The target is the antitoxin of a RelE/RelB toxin-antitoxin system from Thermoactinomyces.

Target sequence: MQALLATEVRRNWSSVFDSVVRQKPQPIRKNRDHAWLINDQQLKDVLSRYRFTLKYEVDETGAYCGYLEEIDIVCDAPNLKELKKEVACDLIEYAKEYMEDFQLYYVAPNRKKHFPYVLHVLNQNNIQEVAALLDAEMEGA

Starting minibinder: QRFEMFREIREFKKELRELVKEGNKEEFYDMADEIMEFLADVKNERSIRILLRIVENYADIFER

The predicted pose of the binder on its target:
Amino acid sequence: MQALLATEVRRNWSSVFDSVVRQKPQPIRKNRDHAWLINDQQLKDVLSRYRFTLKYEVDETGAYCGYLEEIDIVCDAPNLKELKKEVACDLIEYAKEYMEDFQLYYVAPNRKKHFPYVLHVLNQNNIQEVAALLDAEMEGA
Amino acid sequence: QRFEMFREIREFKKELRELVKEGNKEEFYDMADEIMEFLADVKNERSIRILLRIVENYADIFER
Repeated sequence: MQALLATEVRRNWSSVFDSVVRQKPQPIRKNRDHAWLINDQQLKDVLSRYRFTLKYEVDETGAYCGYLEEIDIVCDAPNLKELKKEVACDLIEYAKEYMEDFQLYYVAPNRKKHFPYVLHVLNQNNIQEVAALLDAEMEGA
Repeated sequence: QRFEMFREIREFKKELRELVKEGNKEEFYDMADEIMEFLADVKNERSIRILLRIVENYADIFER
């Protein structure tokens, strides 16, 4: 697929944007720099494997205590439904922070691998969709 | 006998995260030392691994 020059994209923005939204991704170049335009659904499809493993246990007080294997998030809640909601909230907050301080997080050796997960979280439409990315497993069962 | 370990881990994580956002390397490592003292009395190996992973992952931001 041939890249469009940045000047061509600027001159024809509406047509290029509509094509990306309705058809297919578009590579763009400016001198030696390359970038891509991709619509949200196609990006979601590319990132679909970036799901989370929520490991949890129930303590003696009945509290549900859980953590993710993929990102260092830990939560507790009165039940599994609320635990998933708390984890999803923390994921969204972390993902927003990651993008706000991108050079801080993306260049860190142990956090660079979080990027596709972060992007997948941010591409969800609401907290329920983020919570749907969690595959819960009870530990010590 | 059983204590609310995950709640403590979450509180430590929240503080470490704030120290990283502030760029406060000295206080971050002071907090990491406090965490090591806290863990000295912890017997649950999973909880130890989780909290140490959190410390290491945030410390990585300072070590880049």

All structures and outcomes here are predictions from a structural model, unverified by experiment.

Step 1. In the binder's first helix, Arg2 forms salt bridges with target Glu57 and Glu60, and Arg7 with target Asp76. Would you expect p.Arg2Lys with p.Arg7Val to loosen the binder's hold?

Prediction: Yes, it loosens, and the starting design remains the parent. No reliable pose emerges, but valine cannot pair with aspartate, and lysine may reach the glutamates less well.

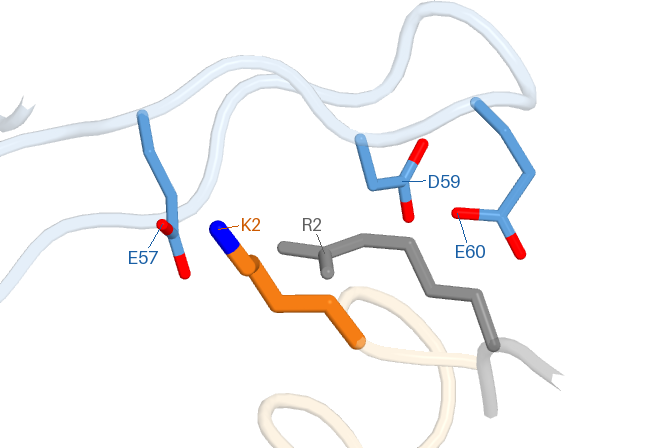
p.Arg2Lys overlaid on the parent's pose near target Glu57, Asp59 and Glu60, with the old side chain gray, the new orange and target residues blue. In every panel, a dashed line is a polar contact in that particular model; the description keeps to bonds found in a majority of the models.

Step 2. On the same helix, Glu4 has no steady partner and Lys21 rests against target Glu97. How does p.Glu4Leu with p.Lys21Tyr change affinity?

Prediction: It probably changes little, and the parent stays. The variant's placement is uncertain, though both positions may simply be peripheral.

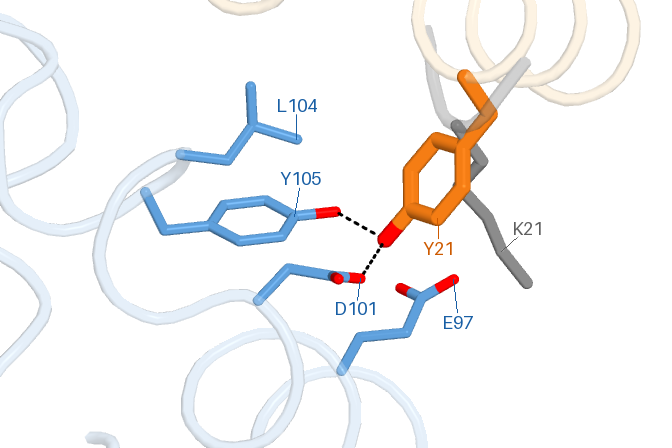
p.Lys21Tyr beside target Glu97, Asp101, Leu104 and Tyr105.

Step 3. In the binder's third helix, Arg46 lies against target Tyr67 and pairs with Glu139, while Asn57 makes a backbone hydrogen bond to target Arg111. Is p.Arg46Phe with p.Asn57Gln favourable for binding?

Prediction: Neutral, so neither is kept. Phe46 packs against target Glu57, Tyr67 and Glu139, and Gln57 against target Asp72. New packing may offset the lost polar bonds.

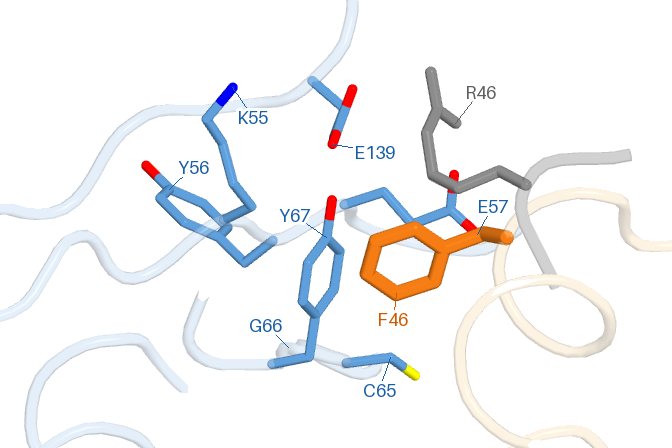
p.Arg46Phe among target residues including Glu57, Tyr67 and Glu139.

Step 4. The binder's N-terminal Gln1 grazes target Glu60, and third-helix Ile61 sits against target Leu104 and Tyr105. Should p.Gln1Arg with p.Ile61Leu go forward?

Prediction: Optional; binding seems unaffected, and the parent stays. Arg1 finds no steady partner, while Leu61 covers the same hydrophobic pair, plausibly a like-for-like exchange.

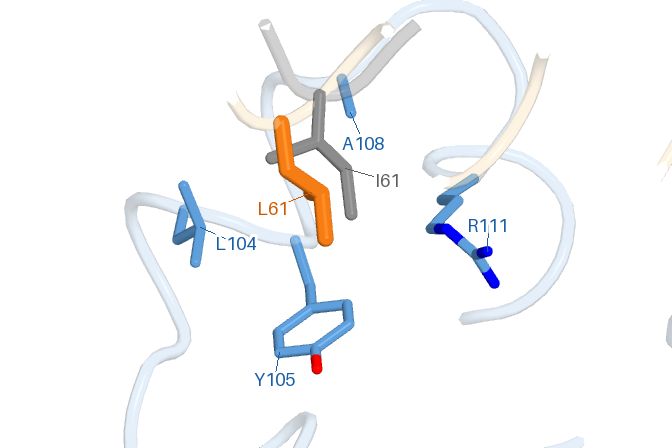
p.Ile61Leu beside target Leu104, Tyr105, Ala108 and Arg111.

Step 5. Third-helix Ile50 and Ile54 contact target Tyr67 and Asp72, respectively. How should p.Ile50Trp with p.Ile54Asn rank against the parent?

Prediction: Below it, so both are dropped. The pose is unresolved; tryptophan may be too bulky here, or asparagine too polar to replace isoleucine's packing.

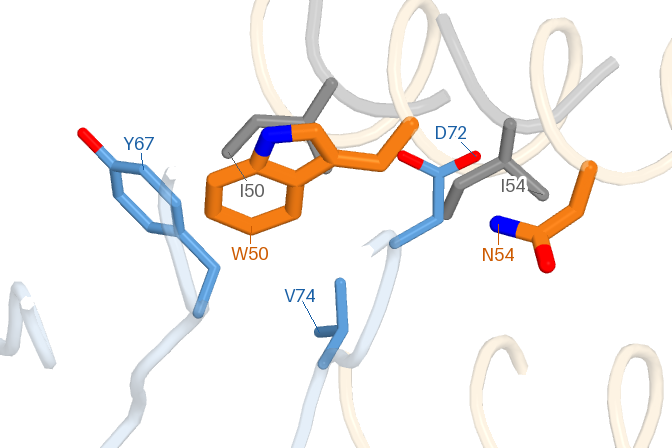
p.Ile50Trp and p.Ile54Asn near target Tyr67, Asp72 and Val74.

Step 6. First-helix Arg17 pairs with target Glu93 and Glu97, and third-helix Arg53 hydrogen-bonds to the backbone of target Leu68 and Glu69. Would you expect p.Arg17Ile with p.Arg53Glu to loosen the hold?

Prediction: No, it is about the same, and the parent stays. With no trustworthy pose, this tolerance for losing both arginines goes unexplained.

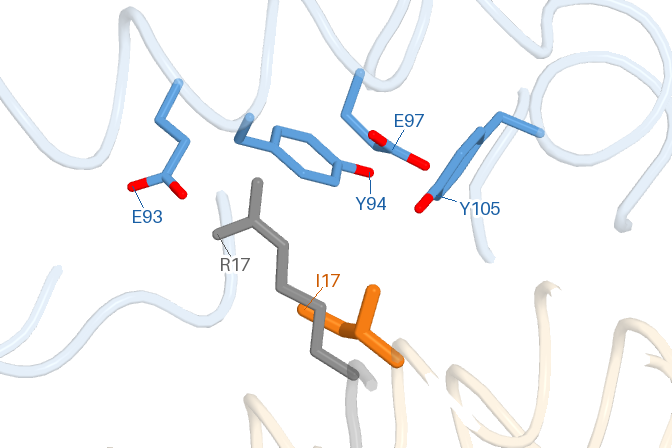
p.Arg17Ile near target Glu93, Tyr94, Glu97 and Tyr105.

Step 7. First-helix Arg10 lies against target Cys75 and forms salt bridges with Glu86 and Asp90. Third-helix Glu56 only brushes target Asn110. How does p.Arg10Tyr with p.Glu56Leu change affinity?

Prediction: It probably lowers it, and both are discarded. The binder cannot be placed confidently, but removing a positive charge from beside acidic residues is a plausible cause.

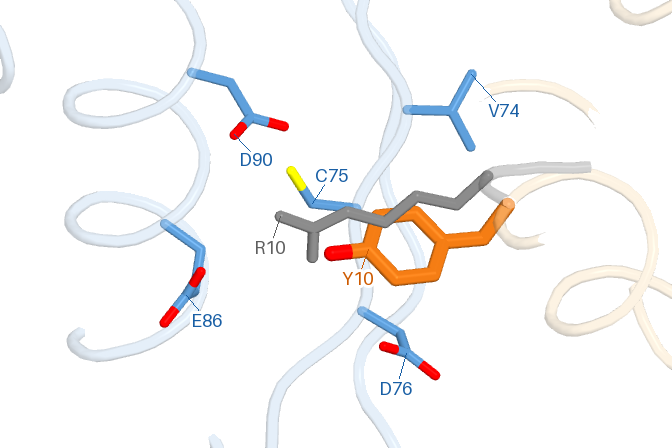
p.Arg10Tyr near target Val74, Cys75, Glu86 and Asp90.

Step 8. The parent still has Arg10 at those acids and Glu56 at the interface's edge. Could you say whether p.Arg10Lys with p.Glu56Tyr favours binding?

Prediction: It neither helps nor harms, and is not kept. Lysine may preserve an attraction that tyrosine lost, although the pose is uncertain and position 56 also differs.

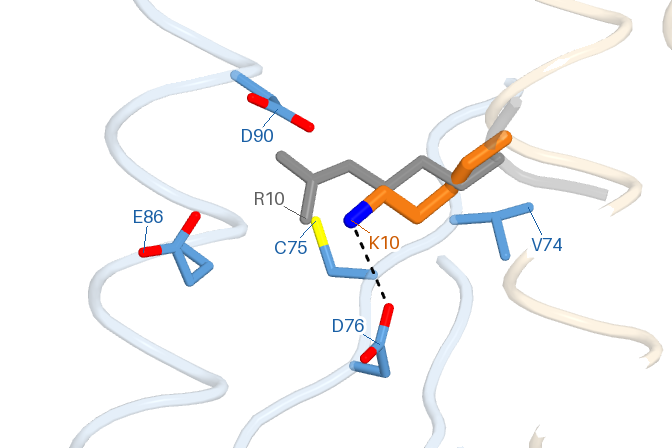
p.Arg10Lys near target Val74, Cys75, Glu86 and Asp90.

Step 9. Binder Arg17 pairs with target Glu93 and Glu97, and binder Glu56 skims target Asn110. Should p.Arg17Asn with p.Glu56Ser go forward?

Prediction: No; it seems to undermine binding, and yields no dependable pose. Lost charge alone is a poor explanation, since Ile17 was tolerated in step 6. Asparagine and serine both favour helices less than the residues they replace, which may matter.

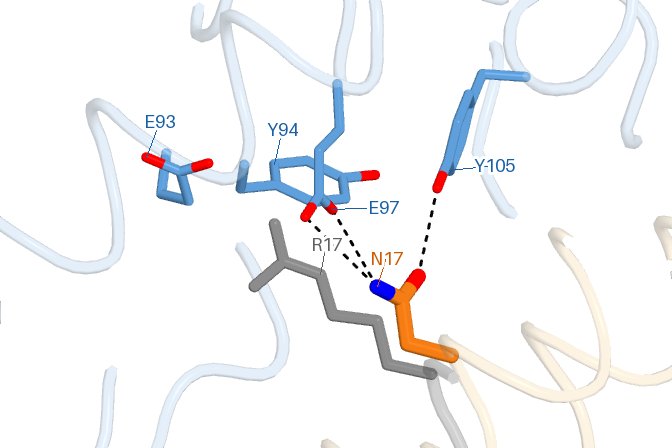
p.Arg17Asn near target Glu93, Tyr94, Glu97 and Tyr105.

Step 10. Binder Gln1 grazes target Glu60, and binder Ile61 meets target Leu104 and Tyr105. Where should p.Gln1Ser with p.Ile61Leu rank?

Prediction: Above the parent, which it replaces. Ser1 brushes target Asp59 and Glu60, and Leu61 keeps its hydrophobic partners. Binder Arg10 gains a hydrogen bond to the backbone of target Val74 but loses Glu86. Only position 1 differs from step 4, so serine appears to suit it better than arginine, perhaps by capping the helix.

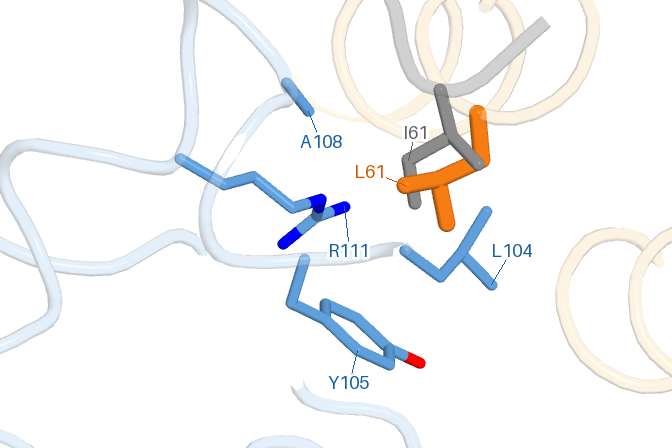
p.Ile61Leu beside target Leu104, Tyr105, Ala108 and Arg111.

Step 11. Binder Arg46 now pairs with target Glu57 and Glu139, and C-terminal Arg64 rests on target Val107 and Pro109. Would you expect p.Arg46Phe with p.Arg64Met to loosen the hold?

Prediction: Yes, it loosens, so the parent stays. Phe46 packs against target Tyr67 and Glu139 without salt bridges, Met64 has no steady contact, and binder Arg7 loses target Asp76. Phe46 was tolerated in step 3, so the cost may lie with Met64 or with the extra salt bridge this parent had to lose.

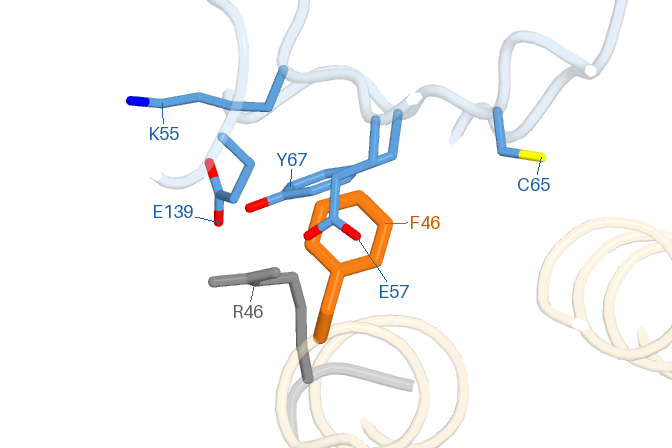
p.Arg46Phe among target residues including Glu57, Tyr67 and Glu139.

Step 12. First-helix Phe3 packs against target Ala63 and Asp76 and makes a backbone hydrogen bond to Asp59. Binder Arg64 touches target Val107 and Pro109. How does p.Phe3Arg with p.Arg64Gln change affinity?

Prediction: It probably raises it greatly, and this becomes the parent. Arg3 keeps those contacts and adds a salt bridge to target Asp76, while Gln64 lies against target Val107 and Ala108. Better charge matching or a better-seated tail could each contribute.

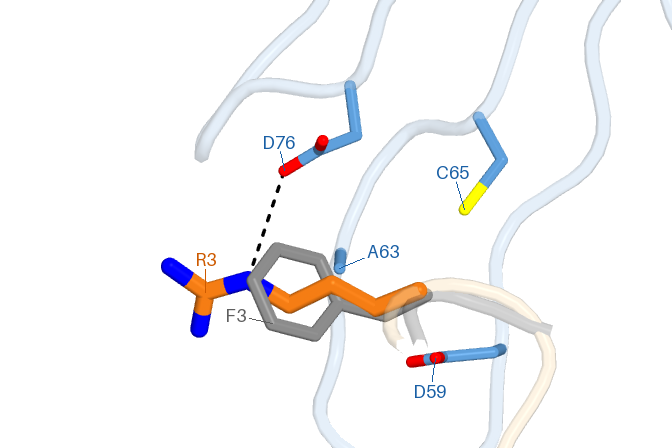
p.Phe3Arg beside target Asp59, Ala63, Cys65 and Asp76.

Step 13. Binder Arg2 contacts target Asp59 and pairs with Glu57. Third-helix Asp60 lies along the target's Ala108–Asn110 loop, hydrogen-bonding to the Asn110 backbone. Is p.Arg2Leu with p.Asp60Glu a favourable change?

Prediction: Yes, favourable, and both are carried forward. Leu2 gives up the salt bridge but extends its packing to target Cys65. Glu60 keeps aspartate's contacts, and binder Asn57 gains a hydrogen bond to target Asn110. Either the added nonpolar packing or glutamate's longer reach may help.

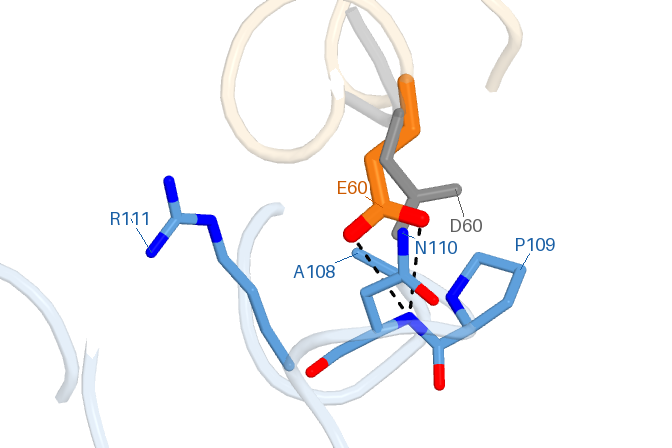
p.Asp60Glu beside target Ala108, Pro109, Asn110 and Arg111.

Step 14. Binder Arg46 pairs with target Glu57 and Glu139, and binder Glu60 holds the target's Ala108–Asn110 loop. Should p.Arg46Tyr with p.Glu60Leu go forward?

Prediction: No; binding seems much weaker. Tyr46 keeps target Tyr67 and hydrogen-bonds to Glu139, but has no salt bridges. Leu60 touches only target Asn110, without the hydrogen bond. Weakening polar anchors at both ends of the third helix likely explains the drop.

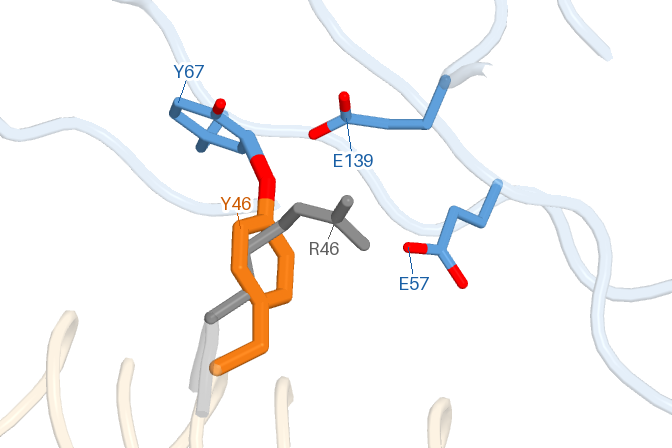
p.Arg46Tyr beside target Glu57, Tyr67 and Glu139.

Step 15. Binder Leu2 packs against target Glu57, Asp59 and Cys65, and first-helix Lys13 hydrogen-bonds to the backbone of target Asp72. How should p.Leu2Arg with p.Lys13Phe rank?

Prediction: Far below the parent, which stays. No reliable pose emerges. Earlier parents accommodated Arg2, so suspicion falls on Phe13, whose ring cannot donate that hydrogen bond, though the effects are not separated.

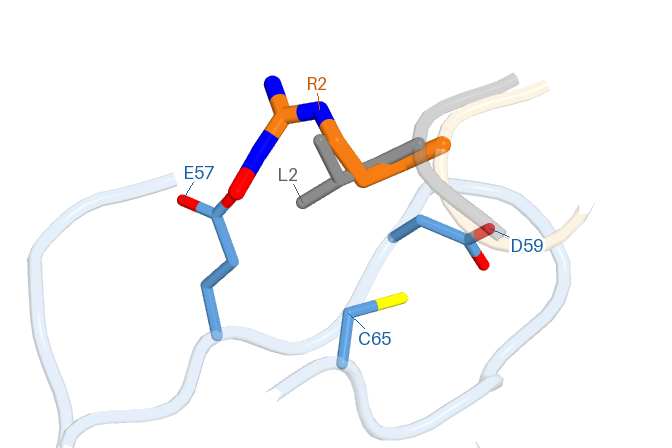
p.Leu2Arg near target Glu57, Asp59 and Cys65.

Step 16. With binder Leu2 and Lys13 making those same contacts, would you expect p.Leu2Phe with p.Lys13Ala to loosen the hold?

Prediction: Yes, greatly, and neither is kept. Phe2 retains target Asp59 and Cys65 but loses Glu57, and Ala13 has no steady partner. Binder Arg10 and Arg53 lose their hydrogen bonds to the target's backbone, despite new salt bridges elsewhere. Lys13 may help align the interface, although position 2 has again changed with it.

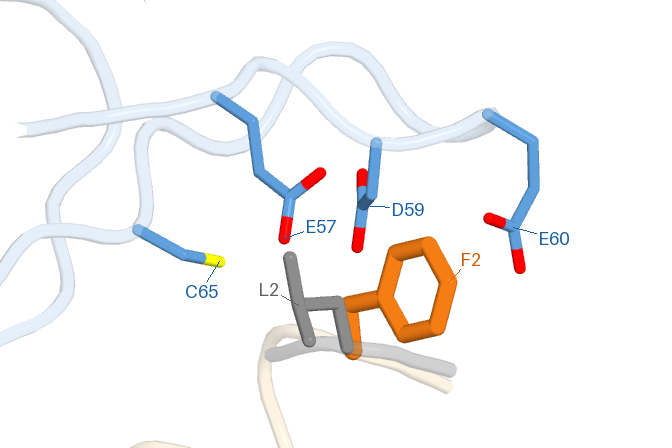
p.Leu2Phe beside target Glu57, Asp59, Glu60 and Cys65.

Step 17. Binder Arg3 contacts target Asp59, Ala63 and Asp76, now without a salt bridge, and binder Arg17 pairs with target Glu97. How does p.Arg3Tyr with p.Arg17Lys change affinity?

Prediction: It probably leaves it unchanged, and the parent stays. Both replacements reproduce the old contacts, suggesting that position 3 needs packing more than charge and that lysine suffices at 17.

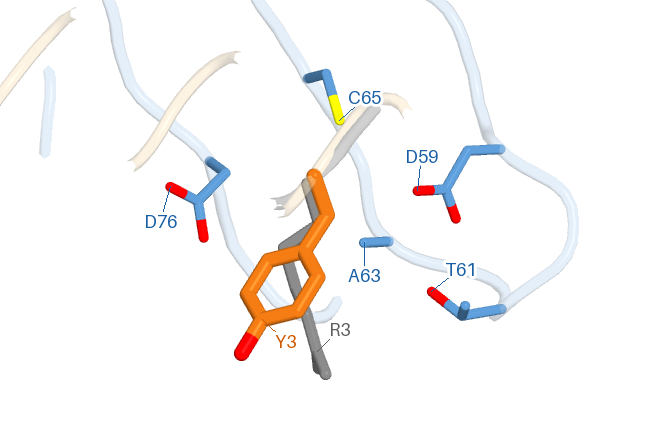
p.Arg3Tyr beside target Asp59, Thr61, Ala63, Cys65 and Asp76.

The best design comes from step 13 and carries p.Gln1Ser, p.Arg2Leu, p.Phe3Arg, p.Asp60Glu, p.Ile61Leu and p.Arg64Gln. Its interface is modelled with confidence, and it is predicted to bind far better than the start.

Final sequence: SLREMFREIREFKKELRELVKEGNKEEFYDMADEIMEFLADVKNERSIRILLRIVENYAELFEQ

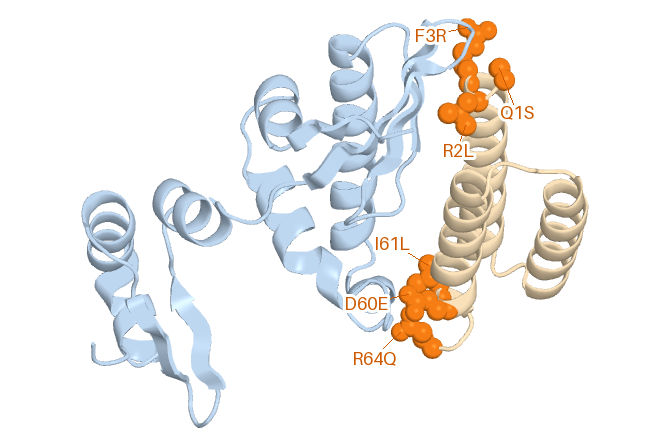
The final complex, with the target pale blue, the binder pale orange and side chains that differ from the start as orange spheres.

For this target, the predictions favour positive side chains facing its acids: binder Arg7 at Asp76, Arg10 at Asp90, Arg46 at Glu57 and Glu139, and arginine or lysine at 17 beside Glu97. They also favour hydrogen bonds to the target's backbone, from binder Arg10, Lys13, Arg53 and Glu60, with Asn57 adding polar contacts nearby.

The favoured nonpolar packing comes from binder Leu2, Phe6 and Ile9 on the target's Cys65 and Val74 strands, Ile50 on target Tyr67, and Leu61 on target Leu104 and Tyr105. Position 3 accepts arginine or tyrosine, and the preferred ends are Ser1 and Gln64.

Because substitutions came in pairs, the cautions are tentative. The predictions argue most strongly against replacing Lys13, or exchanging Arg46 and Glu60 together for uncharged residues. They also discourage removing the charge at 7 or 10, and combining a bulky residue at 50 with a polar one at 54.